User: The target is an ANTAR domain-containing protein from Rhodococcus: MTIEAHRDTRATRHLSALDAAIQILITARGSSYSADQAFDELLDSSMRHQVDVGDLAEALADLADGMHPDADDHRRARDVATREWGALLPGDTG

The starting binder is a nanobody: QVKLQESGGGLVQPGGSLRLSCASSVPISSLLYVGWYRQAPGKQRELVAGIRRNGYIRYADSVKGRFTISRDDAKNTVFLQMNSLTTEDTAVYYCNALYYDEEGLGNYWGQGTQVTVSS

Here is the predicted structure of the unmutated complex.
């Protein structure tokens, strides 16, 4: 049995994050917002801020999950995601 | 490790046509997205046209009806047909591709090709 073959890779994380980010945007913007529009929004944000779209998708997924990392890796992507989508996503509720 | 090479730029009179080509070092069918962007002096880079692997296409409003993006898997190339050019179309045109590999999902850019529309 080769259970060690389930290691996450950057590629696997990015693909999963892209799917998650699309669903987050669809959910947040309503049922008339399509997956194509969400994909376009991620691409446009990536281009405007010159941030890898995969890194940006991960940052959006983390932001929606309520993560507040202090680590330096991908800080620019996290800053961009917060600026672009921070107000769109629900905050913590008391 | 995607390399993109643009060609087809040049000098053209208003009302003229050009066709830009973007050749890829990996099969075009493996790219999730290919887009053409342009940057004029003193302006921000802006979308011109994009095509996704599933066939979805979008255009900037300023080029709809005049420009056509297409891809040819056999030639491993994405094309931008540019008709009815005006001086407002003068810019460096960049090919962009979205590619998924073991390094992750990332954007790749060509070097750009100059398009100049001048009478």
């Amino acid at each position: 049995m080769t259970i060690e073959a389930h290691r996450d890779t950057r590629a696997t994380r990015h693909l999963s994050a892209l799917d998650a980010a699309i669903q987050i945007l669809i959910t947040a913007r309503g049922s008339s917002y399509s997956a194509d529009q969400a994909f376009d929004e991620l691409l446009d944000s990536s281009m405007r801020h010159q941030v890898d779209v995969g890194d940006l998708a991960e940052a959006l997924a983390d932001l929606a999950d309520g993560m507040h990392p202090d680590a330096d890796d991908h800080r620019r992507a996290r800053d961009v995601a917060t600026r672009e989508w921070g107000a769109l996503l629900p905050g913590d509720t008391g | 490790q995607v390399k993109l090479q643009e060609s087809g730029g040049g000098l053209v009179q208003p009302g003229g046509s050009l066709r830009l080509s973007c050749a890829s070092s990996v099969p075009i069918s493996s790219l999730l997205y290919v887009g053409w962007y342009r940057q004029a002096p003193g302006k921000q880079r802006e979308l011109v046209a994009g095509i996704r692997r599933n066939g979805y296409i979008r255009y900037a409003d300023s080029v709809k009806g005049r420009f056509t993006i297409s891809r040819d898997d056999a030639k491993n190339t994405v094309f931008l047909q540019m008709n009815s050019l005006t001086t407002e179309d003068t810019a460096v045109y960049y090919c962009n591709a979205l590619y998924y590999d073991e390094e992750g999902l990332g954007n790749y850019w060509g070097q750009g090709t100059q398009v100049t529309v001048s009478s």

Where do they meet?

Expert: On a mostly helical face of the target, including Ala11, His14, Leu15 and Leu18, the nonpolar Phe39, Leu43, Met47 and Val53, and the acidic Asp36, Asp40 and Asp44. Numbering is sequential along each chain, without an antibody scheme. Every structure and binding outcome here is computed, not measured.

User: The first trial changes tyrosine 33 to leucine in the binder's CDR1, where the ring rests on the target's Phe39 and Leu43. Does it bind more tightly?

Expert: No, far less tightly, by prediction. No reliable pose emerges. Leucine probably cannot cover this patch as the flat ring does.

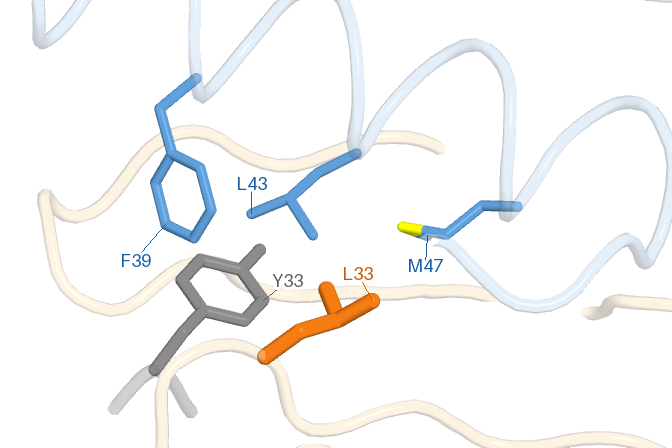
Tyrosine 33 to leucine near Phe39, Leu43 and Met47, with the old side chain gray, the new one orange and target residues blue. The close-ups each come from a single predicted structure, whose polar contacts are dashed; the discussion ignores those that don't recur across predictions.

User: Keep or cut tyrosine 56 to valine? This CDR2 residue lies against the target's Asp36 and hydrogen-bonds to Asp40.

Expert: Cut; predicted binding worsens sharply, and placement is uncertain. Valine offers those carboxylates no hydrogen bond, which may be the trouble.

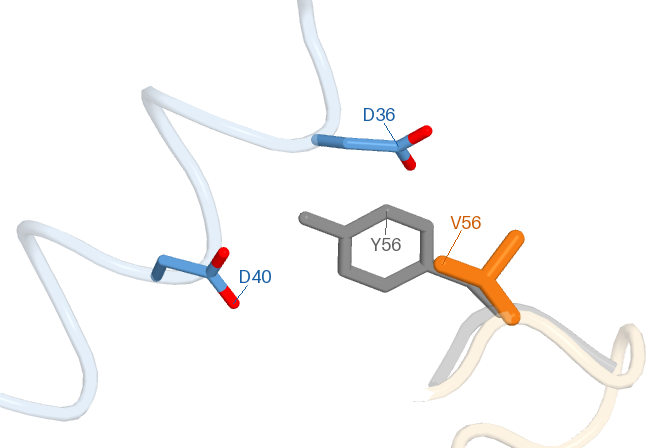
Tyrosine 56 to valine, laid onto the earlier pose, with target Asp36 and Asp40.

User: CDR2's Arg58 forms salt bridges with the target's Asp40 and Asp44. Is arginine 58 to lysine likely to be stickier?

Expert: No, likely less sticky, with no dependable pose. Lysine keeps the charge but may span the aspartates less well.

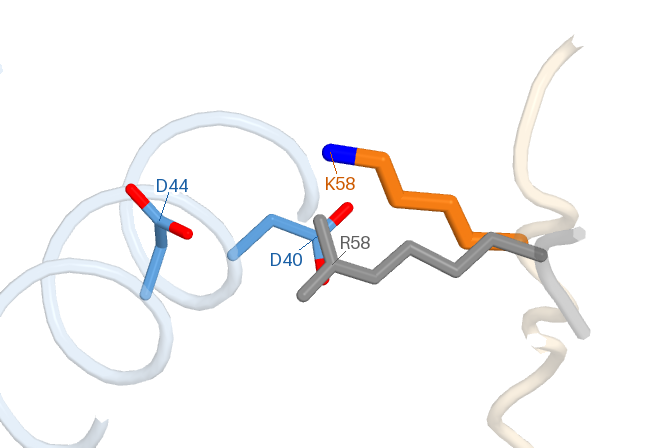
Arginine 58 to lysine, with target Asp40 and Asp44.

User: CDR3's Tyr100 sits against the target's Ala11 and Leu15. Would tyrosine 100 to tryptophan hold more firmly?

Expert: No, much less firmly in the model, which cannot settle on a pose. The larger ring may crowd the helix.

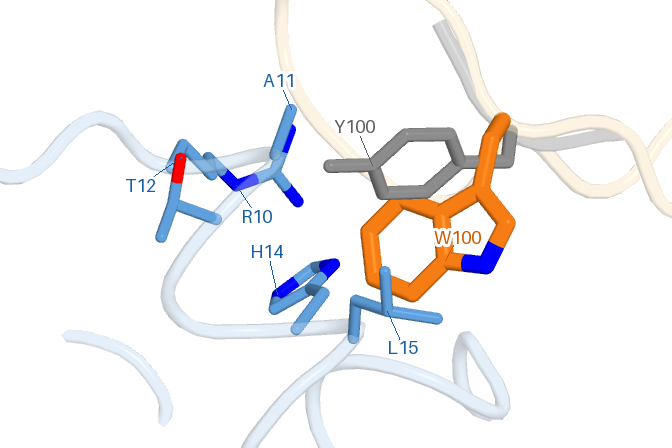
Tyrosine 100 to tryptophan, laid onto the earlier pose, near target Ala11, His14 and Leu15.

User: Is leucine 98 to glycine bad news? This CDR3 leucine nestles against the target's Phe39 and Val53.

Expert: Yes, very bad news for predicted binding. Docking becomes uncertain, plausibly because glycine leaves a hydrophobic gap and loosens the loop.

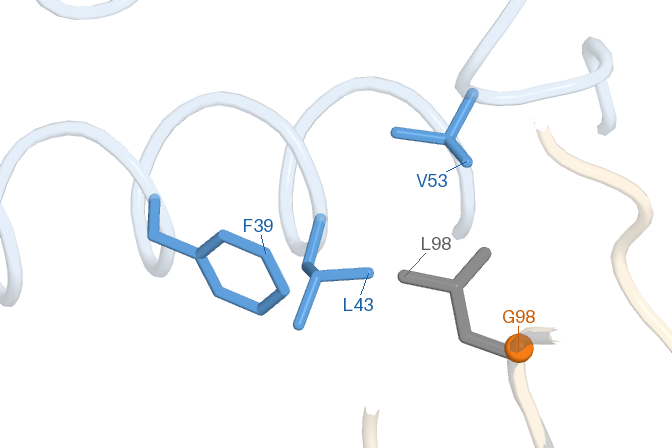
Leucine 98 to glycine, laid onto the earlier pose, with target Phe39, Leu43 and Val53.

User: CDR3's Gly106 only grazes the target's Asp52. Does glycine 106 to glutamine bind more tightly?

Expert: Yes, it is predicted to, and this variant becomes the incumbent, the best design so far. Glutamine merely brushes the target's Arg10 and Asp52, so contacts do not explain the gain.

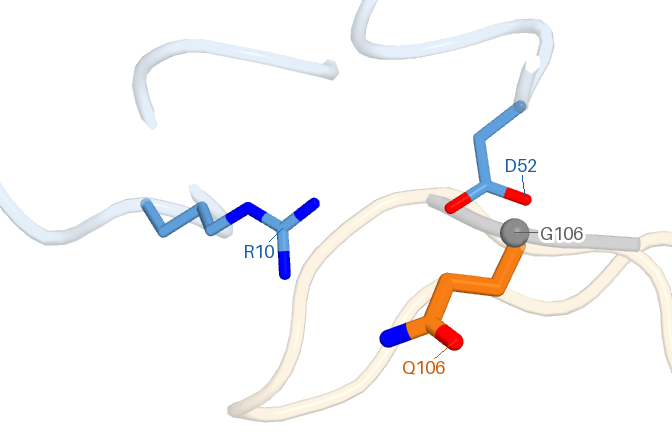
Glycine 106 to glutamine, with target Arg10 and Asp52.

User: What is the call on arginine 52 to glutamine? This CDR2 arginine makes a salt bridge with the target's Asp36 and leans on Phe39.

Expert: Cut; modelled binding falls steeply, with no trustworthy pose. In this design, the charge pairing may be hard to spare.

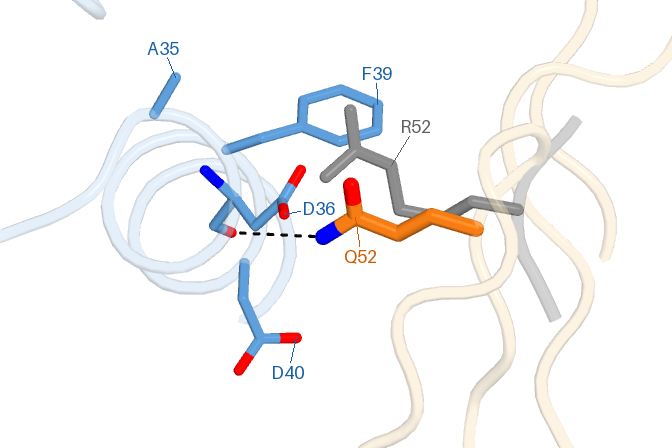
Arginine 52 to glutamine, near target Asp36, Phe39 and Asp40.

User: CDR3's Leu105 touches the target's His14, Leu18, Val53 and Gly54, and its backbone hydrogen-bonds to His14 and Gly54. Is leucine 105 to arginine stickier?

Expert: No, likely far less sticky. The binder finds no clear placement, perhaps because a long, charged side chain suits this largely nonpolar niche poorly.

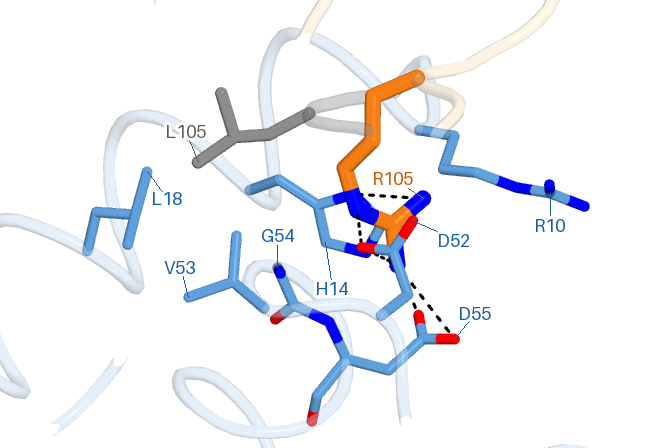
Leucine 105 to arginine, near target His14, Leu18, Val53 and Gly54.

User: CDR1's Leu32 has no stable contact with the target. Would leucine 32 to proline give a firmer hold?

Expert: No, a much weaker one is predicted, and the pose is unresolved. Lost contacts cannot explain that; proline may distort the loop carrying the binder's Tyr33.

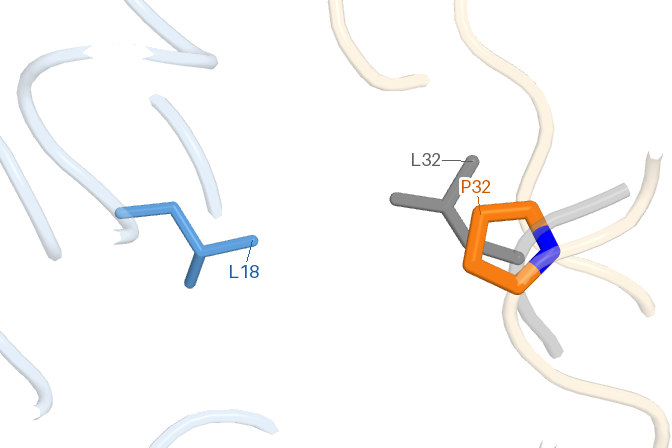
Leucine 32 to proline, with target Leu18.

User: This trial pairs asparagine 54 to serine with tyrosine 100 to leucine. CDR2's Asn54 skims the target's Asp36, while Tyr100 meets Ala11 and Leu15. Bad news?

Expert: No, good news for predicted binding, and both are carried forward. Ser54 makes no lasting contact, while Leu100 keeps the tyrosine's partners. A smaller hydrophobic group may fit there better, but neither replacement can be credited alone.

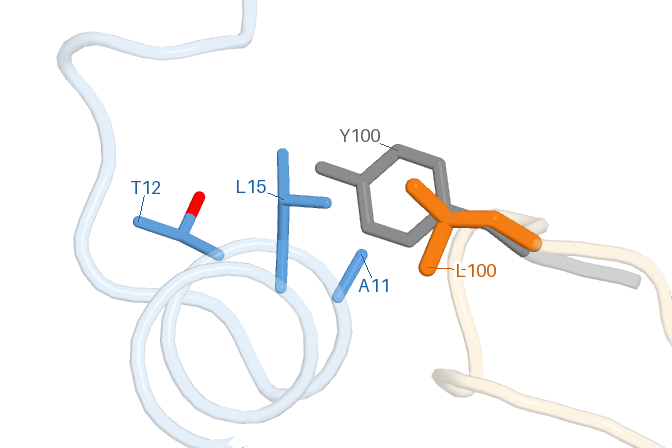
Tyrosine 100 to leucine, with target Ala11, Thr12 and Leu15.

User: Tyr56 still lies on the target's Asp36 and bonds to Asp40. Does tyrosine 56 to asparagine bind more tightly than the incumbent?

Expert: No, about as tightly in the model, so tyrosine stays. Asn56 hydrogen-bonds to Asp36, and the binder's Arg52 gains a salt bridge with Asp40. Given valine's result, polarity may matter more than the ring, though the backgrounds differ.

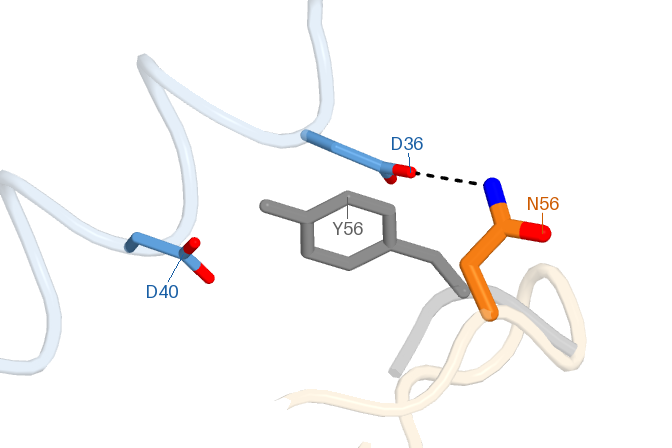
Tyrosine 56 to asparagine, with target Asp36 and Asp40.

User: Keep or cut arginine 52 to glutamine on the present incumbent? The arginine still pairs with the target's Asp36 and touches Phe39.

Expert: Keep; predicted binding improves, giving a new incumbent. Gln52 rests on both residues and hydrogen-bonds to Asp36's backbone. The binder's Ser54 now bonds to Asp36, and its Leu32 reaches Phe39 as Tyr33 leaves it. Its Tyr56 loses the Asp40 hydrogen bond but meets the target's Gln37.

Since this replacement's earlier trial, only binder positions 54 and 100 have changed. Serine may make up for the lost salt bridge, although that is not isolated.

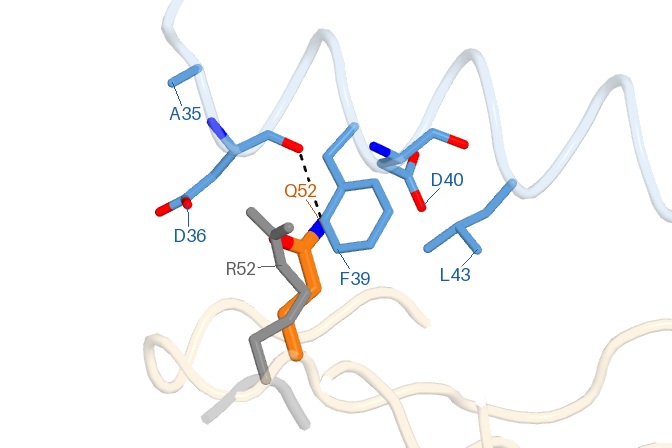
Arginine 52 to glutamine, near target Asp36, Phe39 and Leu43.

User: Is leucine 105 to histidine likely to be stickier? The leucine still sits among the target's His14, Leu18, Val53 and Gly54.

Expert: No, likely less sticky. His105 keeps no consistent contact with the target. As with arginine, a more polar side chain seems a poor substitute.

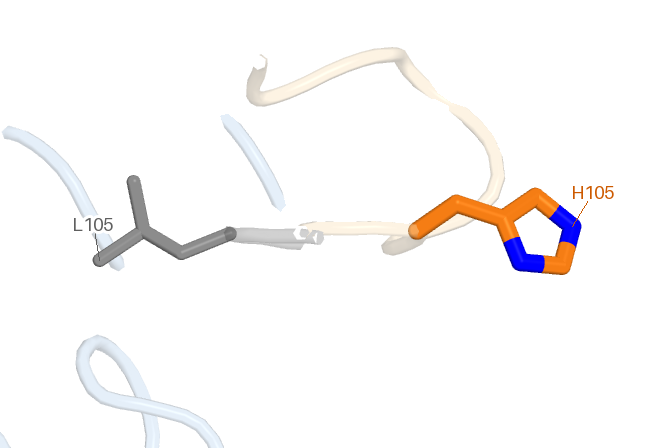
Leucine 105 to histidine, with the old binder laid onto the new pose and no target residue near enough to draw.

User: CDR3's Asn96 hardly reaches the target's Met47. Would asparagine 96 to isoleucine hold more firmly?

Expert: No, less firmly, by prediction. Ile96 does settle against Met47, and the binder's Tyr37, Leu98 and Asn107 gain contacts with the target's Asp44, Leu43 and Ser46, respectively. But the binder's Leu32 leaves Phe39, and its Arg58 loses the Asp44 salt bridge. The shift may cost more than it adds.

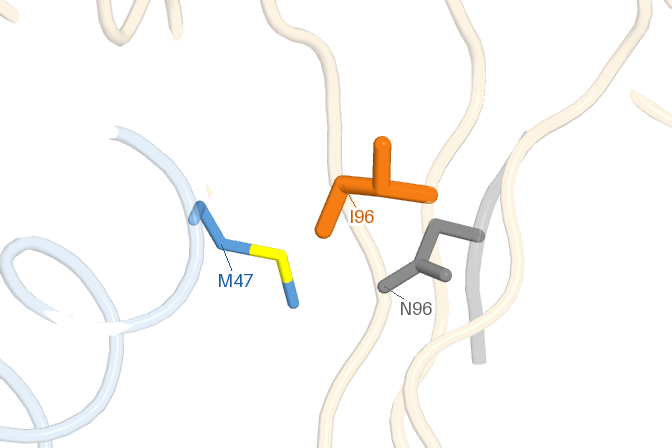
Asparagine 96 to isoleucine, with target Met47.

User: In CDR3, Glu102 grazes the target's Ala11, and Glu103's backbone bonds to Arg10. Is glutamate 102 to arginine with glutamate 103 to serine bad news?

Expert: No, neither good nor bad for predicted binding, so the incumbent stands. Both contacts persist, suggesting these side chains contribute little.

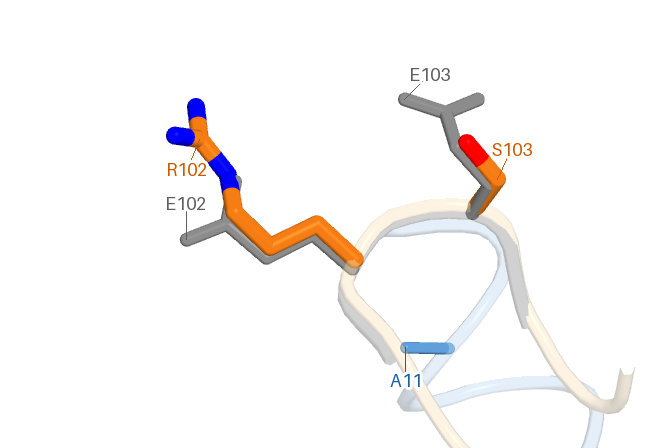
Glutamate 102 to arginine and glutamate 103 to serine, with target Ala11.

User: Does arginine 58 to lysine with aspartate 101 to glutamate bind more tightly? Arg58 bridges the target's Asp40 and Asp44; CDR3's Asp101 brushes Ala11.

Expert: No, about as tightly in the model, and neither is kept. Lys58 pairs only with Asp40, and Glu101 still just brushes Ala11. The binder's Glu102 gains a backbone bond to Ala11, while its Leu105 loses the target's Leu18. Lysine's shortfall may be offset by the accompanying replacement or by earlier ones.

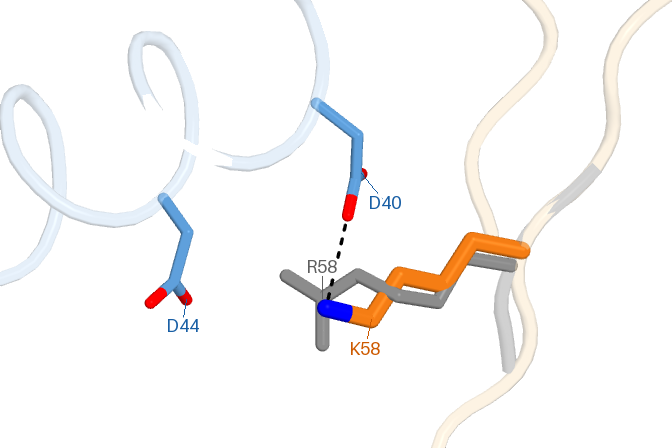
Arginine 58 to lysine, with target Asp40 and Asp44.

User: And the call on glutamine 52 to asparagine? Gln52 bonds to the backbone of the target's Asp36 and rests on Asp36 and Phe39.

Expert: Cut; predicted binding drops sharply. Asn52 keeps Phe39, which the binder's Tyr33 regains, but loses Asp36. The shorter side chain probably cannot reach.

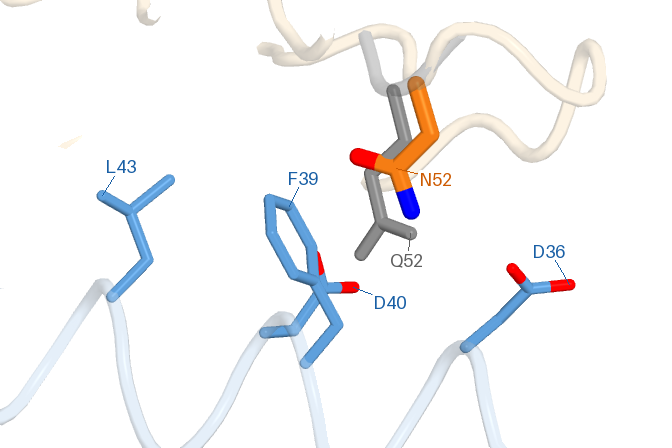
Glutamine 52 to asparagine, near target Asp36 and Phe39.

User: Which design is best overall?

Expert: The one carrying arginine 52 to glutamine, asparagine 54 to serine, tyrosine 100 to leucine and glycine 106 to glutamine. It has a confidently modelled interface and is predicted to bind far better than the start.

Its sequence is: QVKLQESGGGLVQPGGSLRLSCASSVPISSLLYVGWYRQAPGKQRELVAGIQRSGYIRYADSVKGRFTISRDDAKNTVFLQMNSLTTEDTAVYYCNALYLDEEGLQNYWGQGTQVTVSS

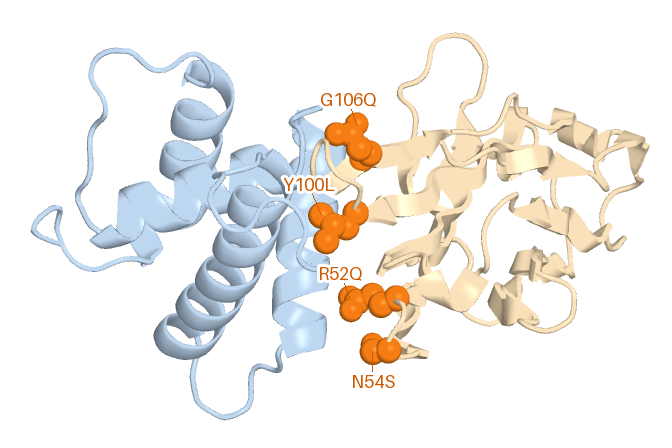
The final complex, with the target pale blue, the binder pale orange and side chains that differ from the start as orange spheres.

User: What does this target want from a binder?

Expert: The predictions favor hydrophobic side chains of the right size over its nonpolar face: the binder's Leu32 and Leu98 on Phe39, Tyr33 on Leu43, Leu100 on Ala11 and Leu15, and Leu105 among His14, Leu18 and Val53. Framework Tyr37 and Trp109 cover the target's Met47, though neither is varied.

At the target's aspartates, they favor polar partners from CDR2: Gln52 together with Ser54 at Asp36, a hydrogen-bonding residue at 56, and Arg58 across Asp40 and Asp44. In CDR3, glutamine is preferred to glycine at 106, while 102 and 103 appear tolerant.

They disfavor proline at binder position 32, leucine at 33, asparagine at 52, valine at 56, isoleucine at 96, glycine at 98, tryptophan at 100, and arginine or histidine at 105. Position 52 shows that such preferences can reverse when the rest of the binder changes.